# Side-chain replacements in a nanobody against NIPSNAP

The target was NIPSNAP from Enterobacterales, possibly a single domain of it.

Target sequence: MKTVEILQYILRKGTGAAFHAIMQDISVPLHQQHGIDVVSFGNSLHDPDCYYLMRAFDNPESMATVLDSFYASADWRNGPREEIIHSIETKQ

Starting nanobody, numbered sequentially like the target: QVQLQESGGGLVQAGGSLTLSCAVSGLTFSEYSFGWFRQAPGKEREFVAAISSDGIRLYYTDSVKGRFTISRDNAKNTVFLQMNSLKPEDTAVYYCAAQEDRGGYYPILESKVQYWGQGTQVTVSS

Here is the predicted structure of the unmutated complex.
Amino acid sequence: MKTVEILQYILRKGTGAAFHAIMQDISVPLHQQHGIDVVSFGNSLHDPDCYYLMRAFDNPESMATVLDSFYASADWRNGPREEIIHSIETKQ
Amino acid sequence: QVQLQESGGGLVQAGGSLTLSCAVSGLTFSEYSFGWFRQAPGKEREFVAAISSDGIRLYYTDSVKGRFTISRDNAKNTVFLQMNSLKPEDTAVYYCAAQEDRGGYYPILESKVQYWGQGTQVTVSS
Repeated sequence: MKTVEILQYILRKGTGAAFHAIMQDISVPLHQQHGIDVVSFGNSLHDPDCYYLMRAFDNPESMATVLDSFYASADWRNGPREEIIHSIETKQ
Repeated sequence: QVQLQESGGGLVQAGGSLTLSCAVSGLTFSEYSFGWFRQAPGKEREFVAAISSDGIRLYYTDSVKGRFTISRDNAKNTVFLQMNSLKPEDTAVYYCAAQEDRGGYYPILESKVQYWGQGTQVTVSS
């Protein structure tokens, strides 16, 4: 039985296309290199600054381990991290 | 005193729908992730769905993906589980769960749940 994660981002206004380019060209390939199953990703058809990412994992515990390792990796931290975080609307 | 109070359970025909609610008091709602677990007769309690404190991350066991939707209303301090296309296999006691969300990238982990509701029975007849 797998666990599916659905992320729903609200991006800074006007950044949807640039965010998708980073996801498509850098972040998703990096996920795949780390063995993470990216099920789907993309801009919302109704709002290009609303973004969806769907990832699958074996269970909640393994997801925690895999994501901790991925986000601690040099490939993530020195690659797309800063630009991705900057594009996401800041939580109050 | 923290309270998680589930409601909305009941008896429903296969293919039907139910909405579960979890009213939360006694904690700072916006600082918590919430989830739903279920325990069927003769089975261990299992993860169903979870939602992060900021509402951005939604988690589902794959057997309910596309049929169940978790949501939260921070103004009402309430967590919801919309259950559509119900199957007899969904018959269980459903528990609301709360875990403080201090920047983790995971759903609620059962071993780290801080507060549990009392449960609400969902029965799906064939």

All structures and effects described here came from computation, and none was measured in an experiment.

## CDR2 at the target's strand and helix

The first design made the replacement Tyr59Met in the binder's CDR2, where tyrosine had hydrogen-bonded to target Glu5 and rested against target Met63. It ranked better and became the parent sequence. Methionine touched both residues without the hydrogen bond, while binder Pro107 reached target Ala64 and binder Tyr105 left target Leu67. A flexible, nonpolar side chain may have fitted more easily between strand and helix.

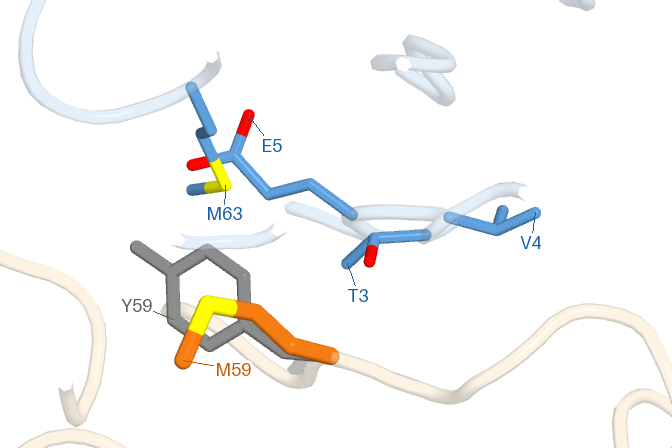
Tyr59Met near target Glu5 and Met63, with the old side chain gray, the new one orange and target residues blue. In every panel, a dashed line is a polar contact in that particular model; some don't hold up in repeat predictions, and the text doesn't count them.

## CDR3 along the helical face

Tyr106Gly/Ile108Leu changed a tyrosine that lay against target Asp68 and an isoleucine that grazed target Pro60. Predicted binding was essentially unchanged, and the parent sequence was kept. Gly106 only brushed target Ala64, and Leu108 made no lasting contact. The aromatic ring seemed dispensable, although the two replacements could have offset each other.

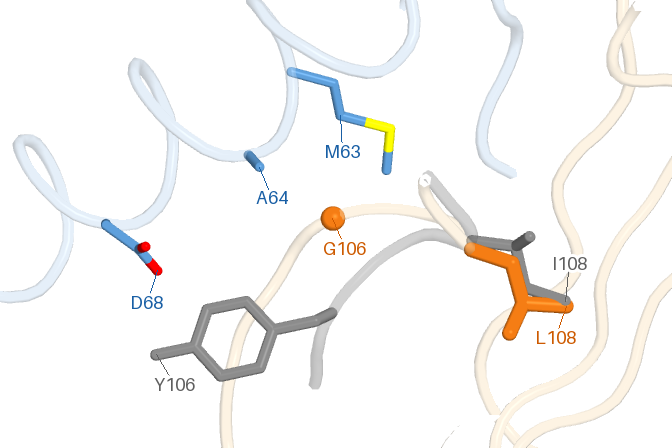
Tyr106Gly/Ile108Leu with target Met63, Ala64 and Asp68.

Leu109Phe enlarged a binder residue that sat against target Pro60 and Glu61. This design ranked far worse and was dropped. The nanobody could no longer be placed reliably on the target, perhaps because the rigid ring did not fit where leucine had.

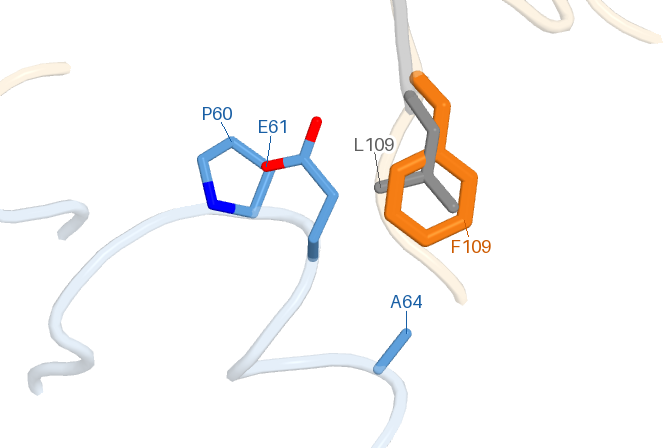
Leu109Phe with target Pro60, Glu61 and Ala64.

Pro107Asn replaced a proline nestled among target Pro60, Met63 and Ala64. Predicted binding was greatly reduced, so proline stayed. No dependable arrangement of the complex emerged. Polar asparagine probably suited this nonpolar patch poorly, and it lacked the ring with which proline restrains a loop.

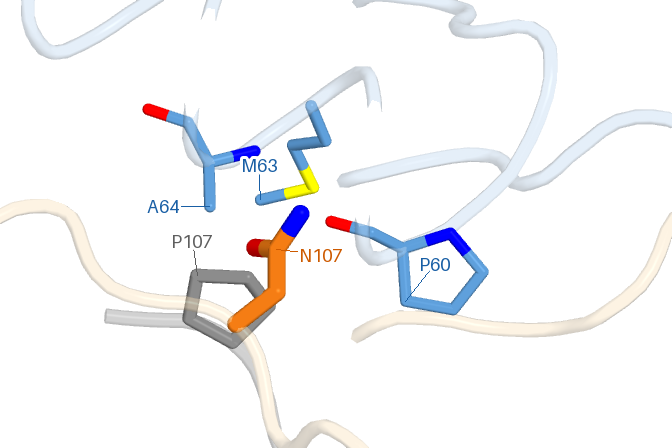
Pro107Asn laid onto the earlier design's pose, with target Pro60, Met63 and Ala64.

In Tyr105Ile, a branched side chain took the place of a ring that touched target Tyr71. The design ranked worse and was set aside. Isoleucine nevertheless reached target Leu67, Asp68 and Tyr71, and binder Lys65 met target Met54. These added contacts did not explain the result, though tyrosine's ring or hydroxyl may have mattered.

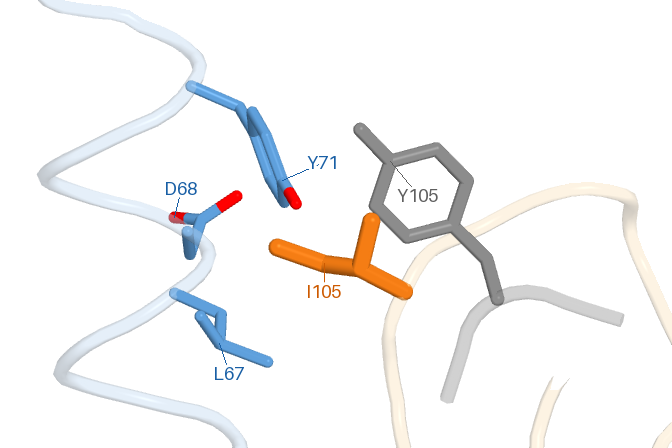
Tyr105Ile with target Leu67, Asp68 and Tyr71.

Tyr106Arg returned to the binder tyrosine beside target Asp68. Predicted binding improved, and the replacement was carried forward. Arginine formed a salt bridge with that aspartate, binder Tyr105 gained contact with target Leu67 and Asp68, and binder Lys65 reached target Met54. Charge pairing likely supplied an attraction that neither tyrosine nor glycine could offer.

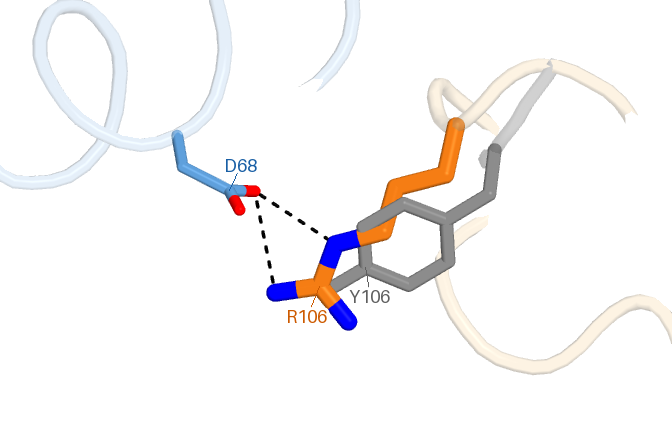
Tyr106Arg with target Asp68.

Ile108Ala shortened the binder side chain that skimmed target Pro60. It ranked worse than the parent sequence and was not kept. Alanine settled against target Pro60, but binder Pro107 lost its hold on target Pro60 and Met63, and binder Lys65 left target Met54. Isoleucine's bulk may have supported the loop's shape, a role leucine could plausibly share.

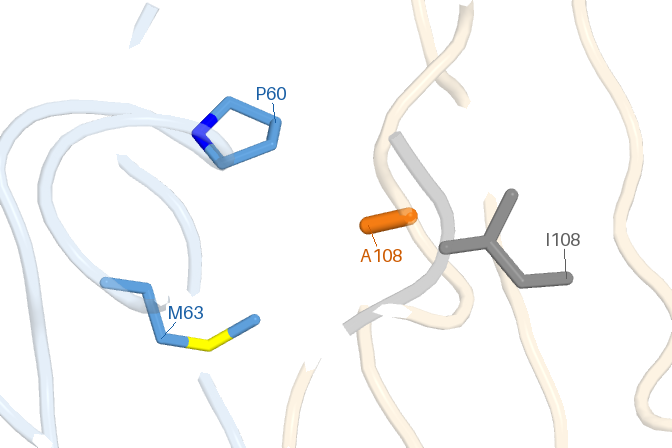
Ile108Ala with target Pro60 and Met63.

## Position 59 and the margins of the interface

Met59Tyr/Glu100Pro restored tyrosine where methionine touched target Glu5 and Met63, and changed a CDR3 glutamate that had no regular target partner. Predicted binding was sharply reduced, and both replacements were discarded. Tyr59 regained its hydrogen bond, Pro100 stayed off the target, and binder Arg106 reached target Ala64. However, binder Phe47, Arg57 and Lys65 lost their packing against target Pro60, Glu5 and Met54, respectively. The reversal probably cost something and proline may have distorted CDR3, but their shares could not be separated.

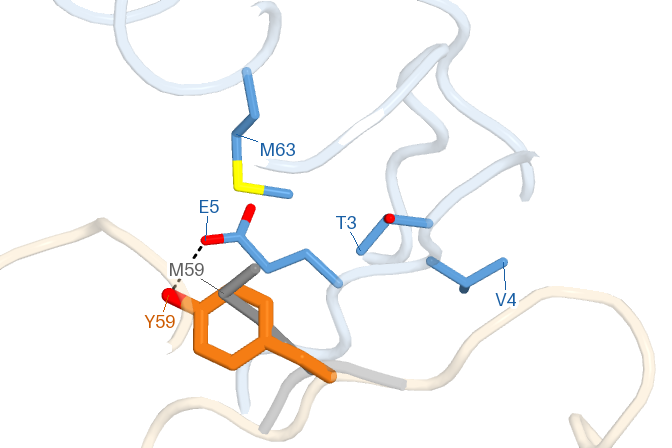
Met59Tyr with target Thr3, Val4, Glu5 and Met63.

Glu31Lys reversed the charge of a CDR1 residue lying outside the interface. The ranking hardly moved, and the parent sequence stood. Lysine found no target partner either, which likely explained the indifference to charge.

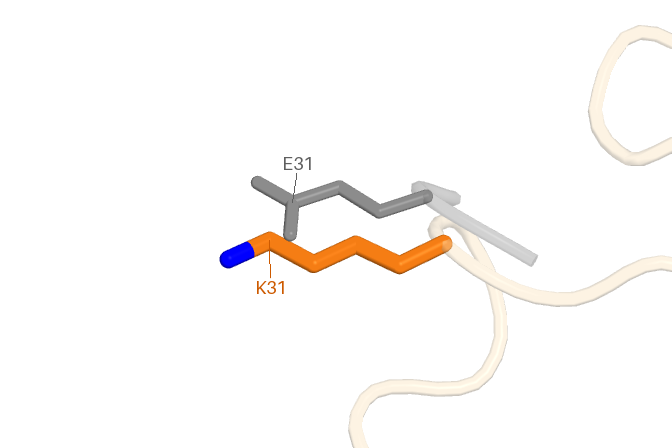
Glu31Lys, with no target residue close enough to draw.

Phe34Met/Gly55Ser altered CDR1 and CDR2 at positions without consistent target contact. The pair ranked better and entered the parent sequence. Ser55 made a backbone hydrogen bond to target Gln8, while Met34 remained away from the target. Binder Met59 also reached target Pro60, which binder Pro107 released, and binder Lys65 left target Met54. The new bond may have extended CDR2's pairing with the target strand, but an internal effect of Met34 was also possible.

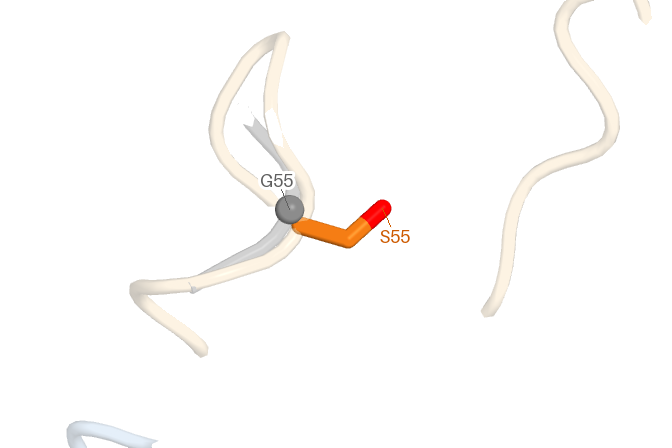
Gly55Ser, with no target residue near enough to show.

## Around target Pro60 and Glu5

Ile108Ala was tried on the new parent sequence, where isoleucine still only grazed target Pro60. Predicted binding was strongly reduced, and isoleucine was retained. Alanine made no stable contact, and binder Phe47 and Met59 both separated from target Pro60. As before, the larger residue seemed to act by positioning other parts of the binder.

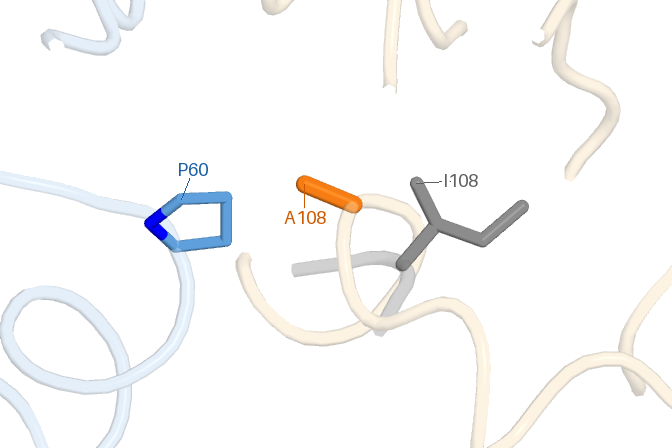
Ile108Ala with target Pro60.

Arg57Ile replaced a CDR2 arginine that lay along target Glu5 and Leu7, forming a salt bridge with the former while close to the like-charged target Arg55. The design ranked far worse and was abandoned. Isoleucine touched the same two residues without the bridge, binder Met59 left target Pro60, and binder Tyr105 lost a hydrogen bond to target Asp68. The salt bridge apparently outweighed any nearby repulsion.

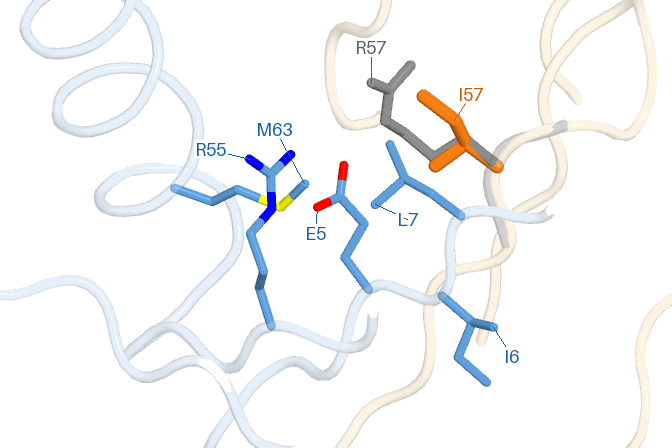
Arg57Ile with target Glu5, Leu7 and Arg55.

## The CDR3 loop and its base

Gly103Tyr/Pro107Leu changed a glycine with no persistent target contact and the proline resting on target Met63 and Ala64. Predicted binding was much reduced, and neither replacement was adopted. The modelled complex was too uncertain for contacts to be read, and either change could have disturbed the loop.

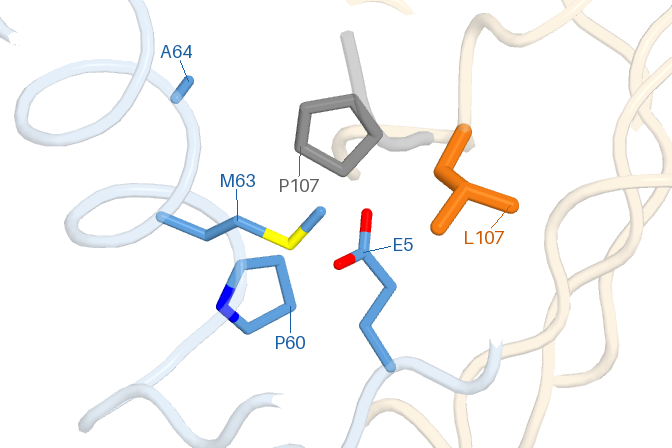
Pro107Leu laid onto the earlier design's pose, with target Glu5, Pro60, Met63 and Ala64.

Pro107Leu was then made alone, at the same contact with target Met63 and Ala64. It ranked far worse, leaving the parent sequence in place. Leucine held no steady contact, and this replacement was damaging even without Gly103Tyr. Since polar and nonpolar substitutes both fared badly, proline's compact shape and backbone restraint probably mattered most.

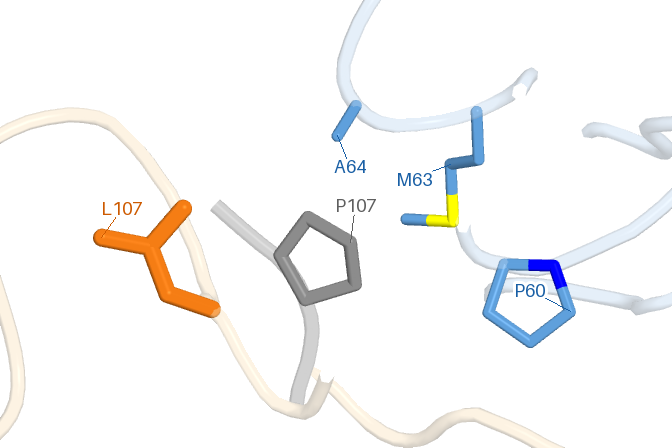
Pro107Leu with target Pro60, Met63 and Ala64.

Val113Tyr/Gln114Ala changed two residues at the base of CDR3, neither in regular contact with the target. Predicted binding was heavily reduced, and the design was rejected. The new residues also stayed off the target. Binder Ile108 settled against target Pro60, but binder Phe47 and Met59 lost it, and the hydrogen bond from binder Tyr105 to target Asp68 disappeared. One or both replacements may have shifted the loop from its base.

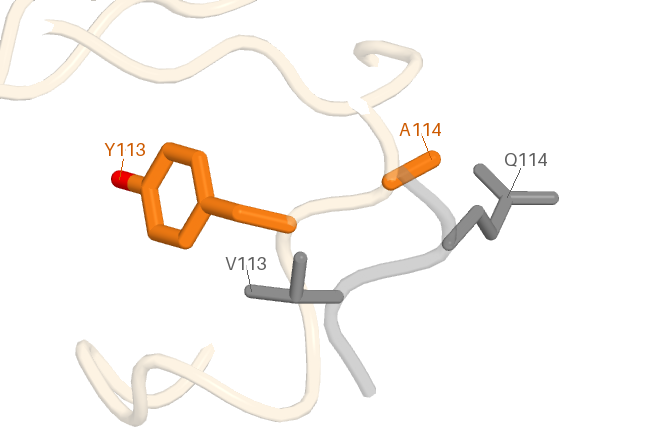
Val113Tyr/Gln114Ala, with no target residue close enough to draw.

## The CDR2 turn

Ser55Asp added a negative charge where the binder made a backbone hydrogen bond to target Gln8. The design ranked about the same, so serine remained. Aspartate preserved the bond, and binder Asp54 gained contact with target Lys91. A bond involving the backbone may have depended little on which small polar side chain was present.

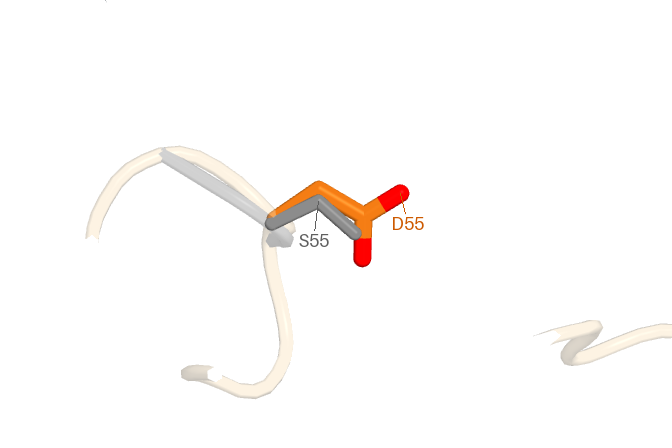
Ser55Asp, with no target residue near enough to show.

## What the target wanted from a binder

The best design carried Phe34Met/Gly55Ser/Tyr59Met/Tyr106Arg. It ranked far better than the starting nanobody, and its interface was predicted with confidence.

Final sequence: QVQLQESGGGLVQAGGSLTLSCAVSGLTFSEYSMGWFRQAPGKEREFVAAISSDSIRLMYTDSVKGRFTISRDNAKNTVFLQMNSLKPEDTAVYYCAAQEDRGGYRPILESKVQYWGQGTQVTVSS

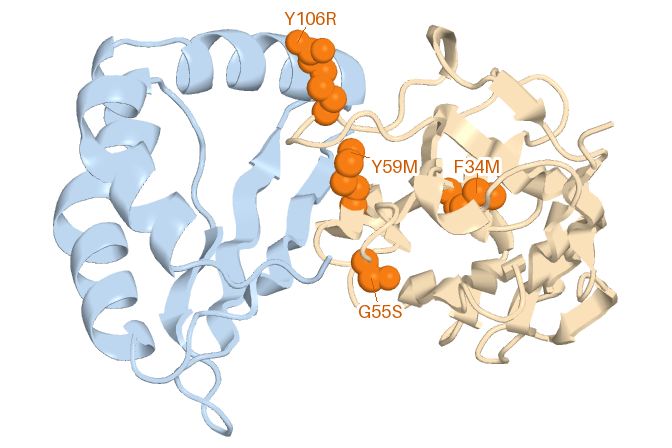
The whole final complex, with the target pale blue, the binder pale orange and side chains differing from the start as orange spheres.

The predictions favored a binder that paired with the target's strand while covering its helical face. Binder Ile56, Leu58, Tyr60 and Asp62 made backbone-to-backbone hydrogen bonds with target Gln8, Ile6, Val4 and Lys2, respectively. Arginines at binder positions 57 and 106 suited the acidic target Glu5 and Asp68, and flexible methionine was preferred to tyrosine at 59. Binder position 55 accepted serine or aspartate, although serine's benefit was never separated from that of Met34.

Against the helix, the predictions favored aromatic tyrosine at binder position 105, compact proline at 107, a bulky aliphatic residue at 108 and leucine at 109. They disfavored replacing that proline, trimming 108 to alanine, putting phenylalanine at 109 or exchanging the charge at 57 for isoleucine. They also argued for caution at the base of CDR3, where predicted binding suffered even though the changed residues had no steady contact with the target.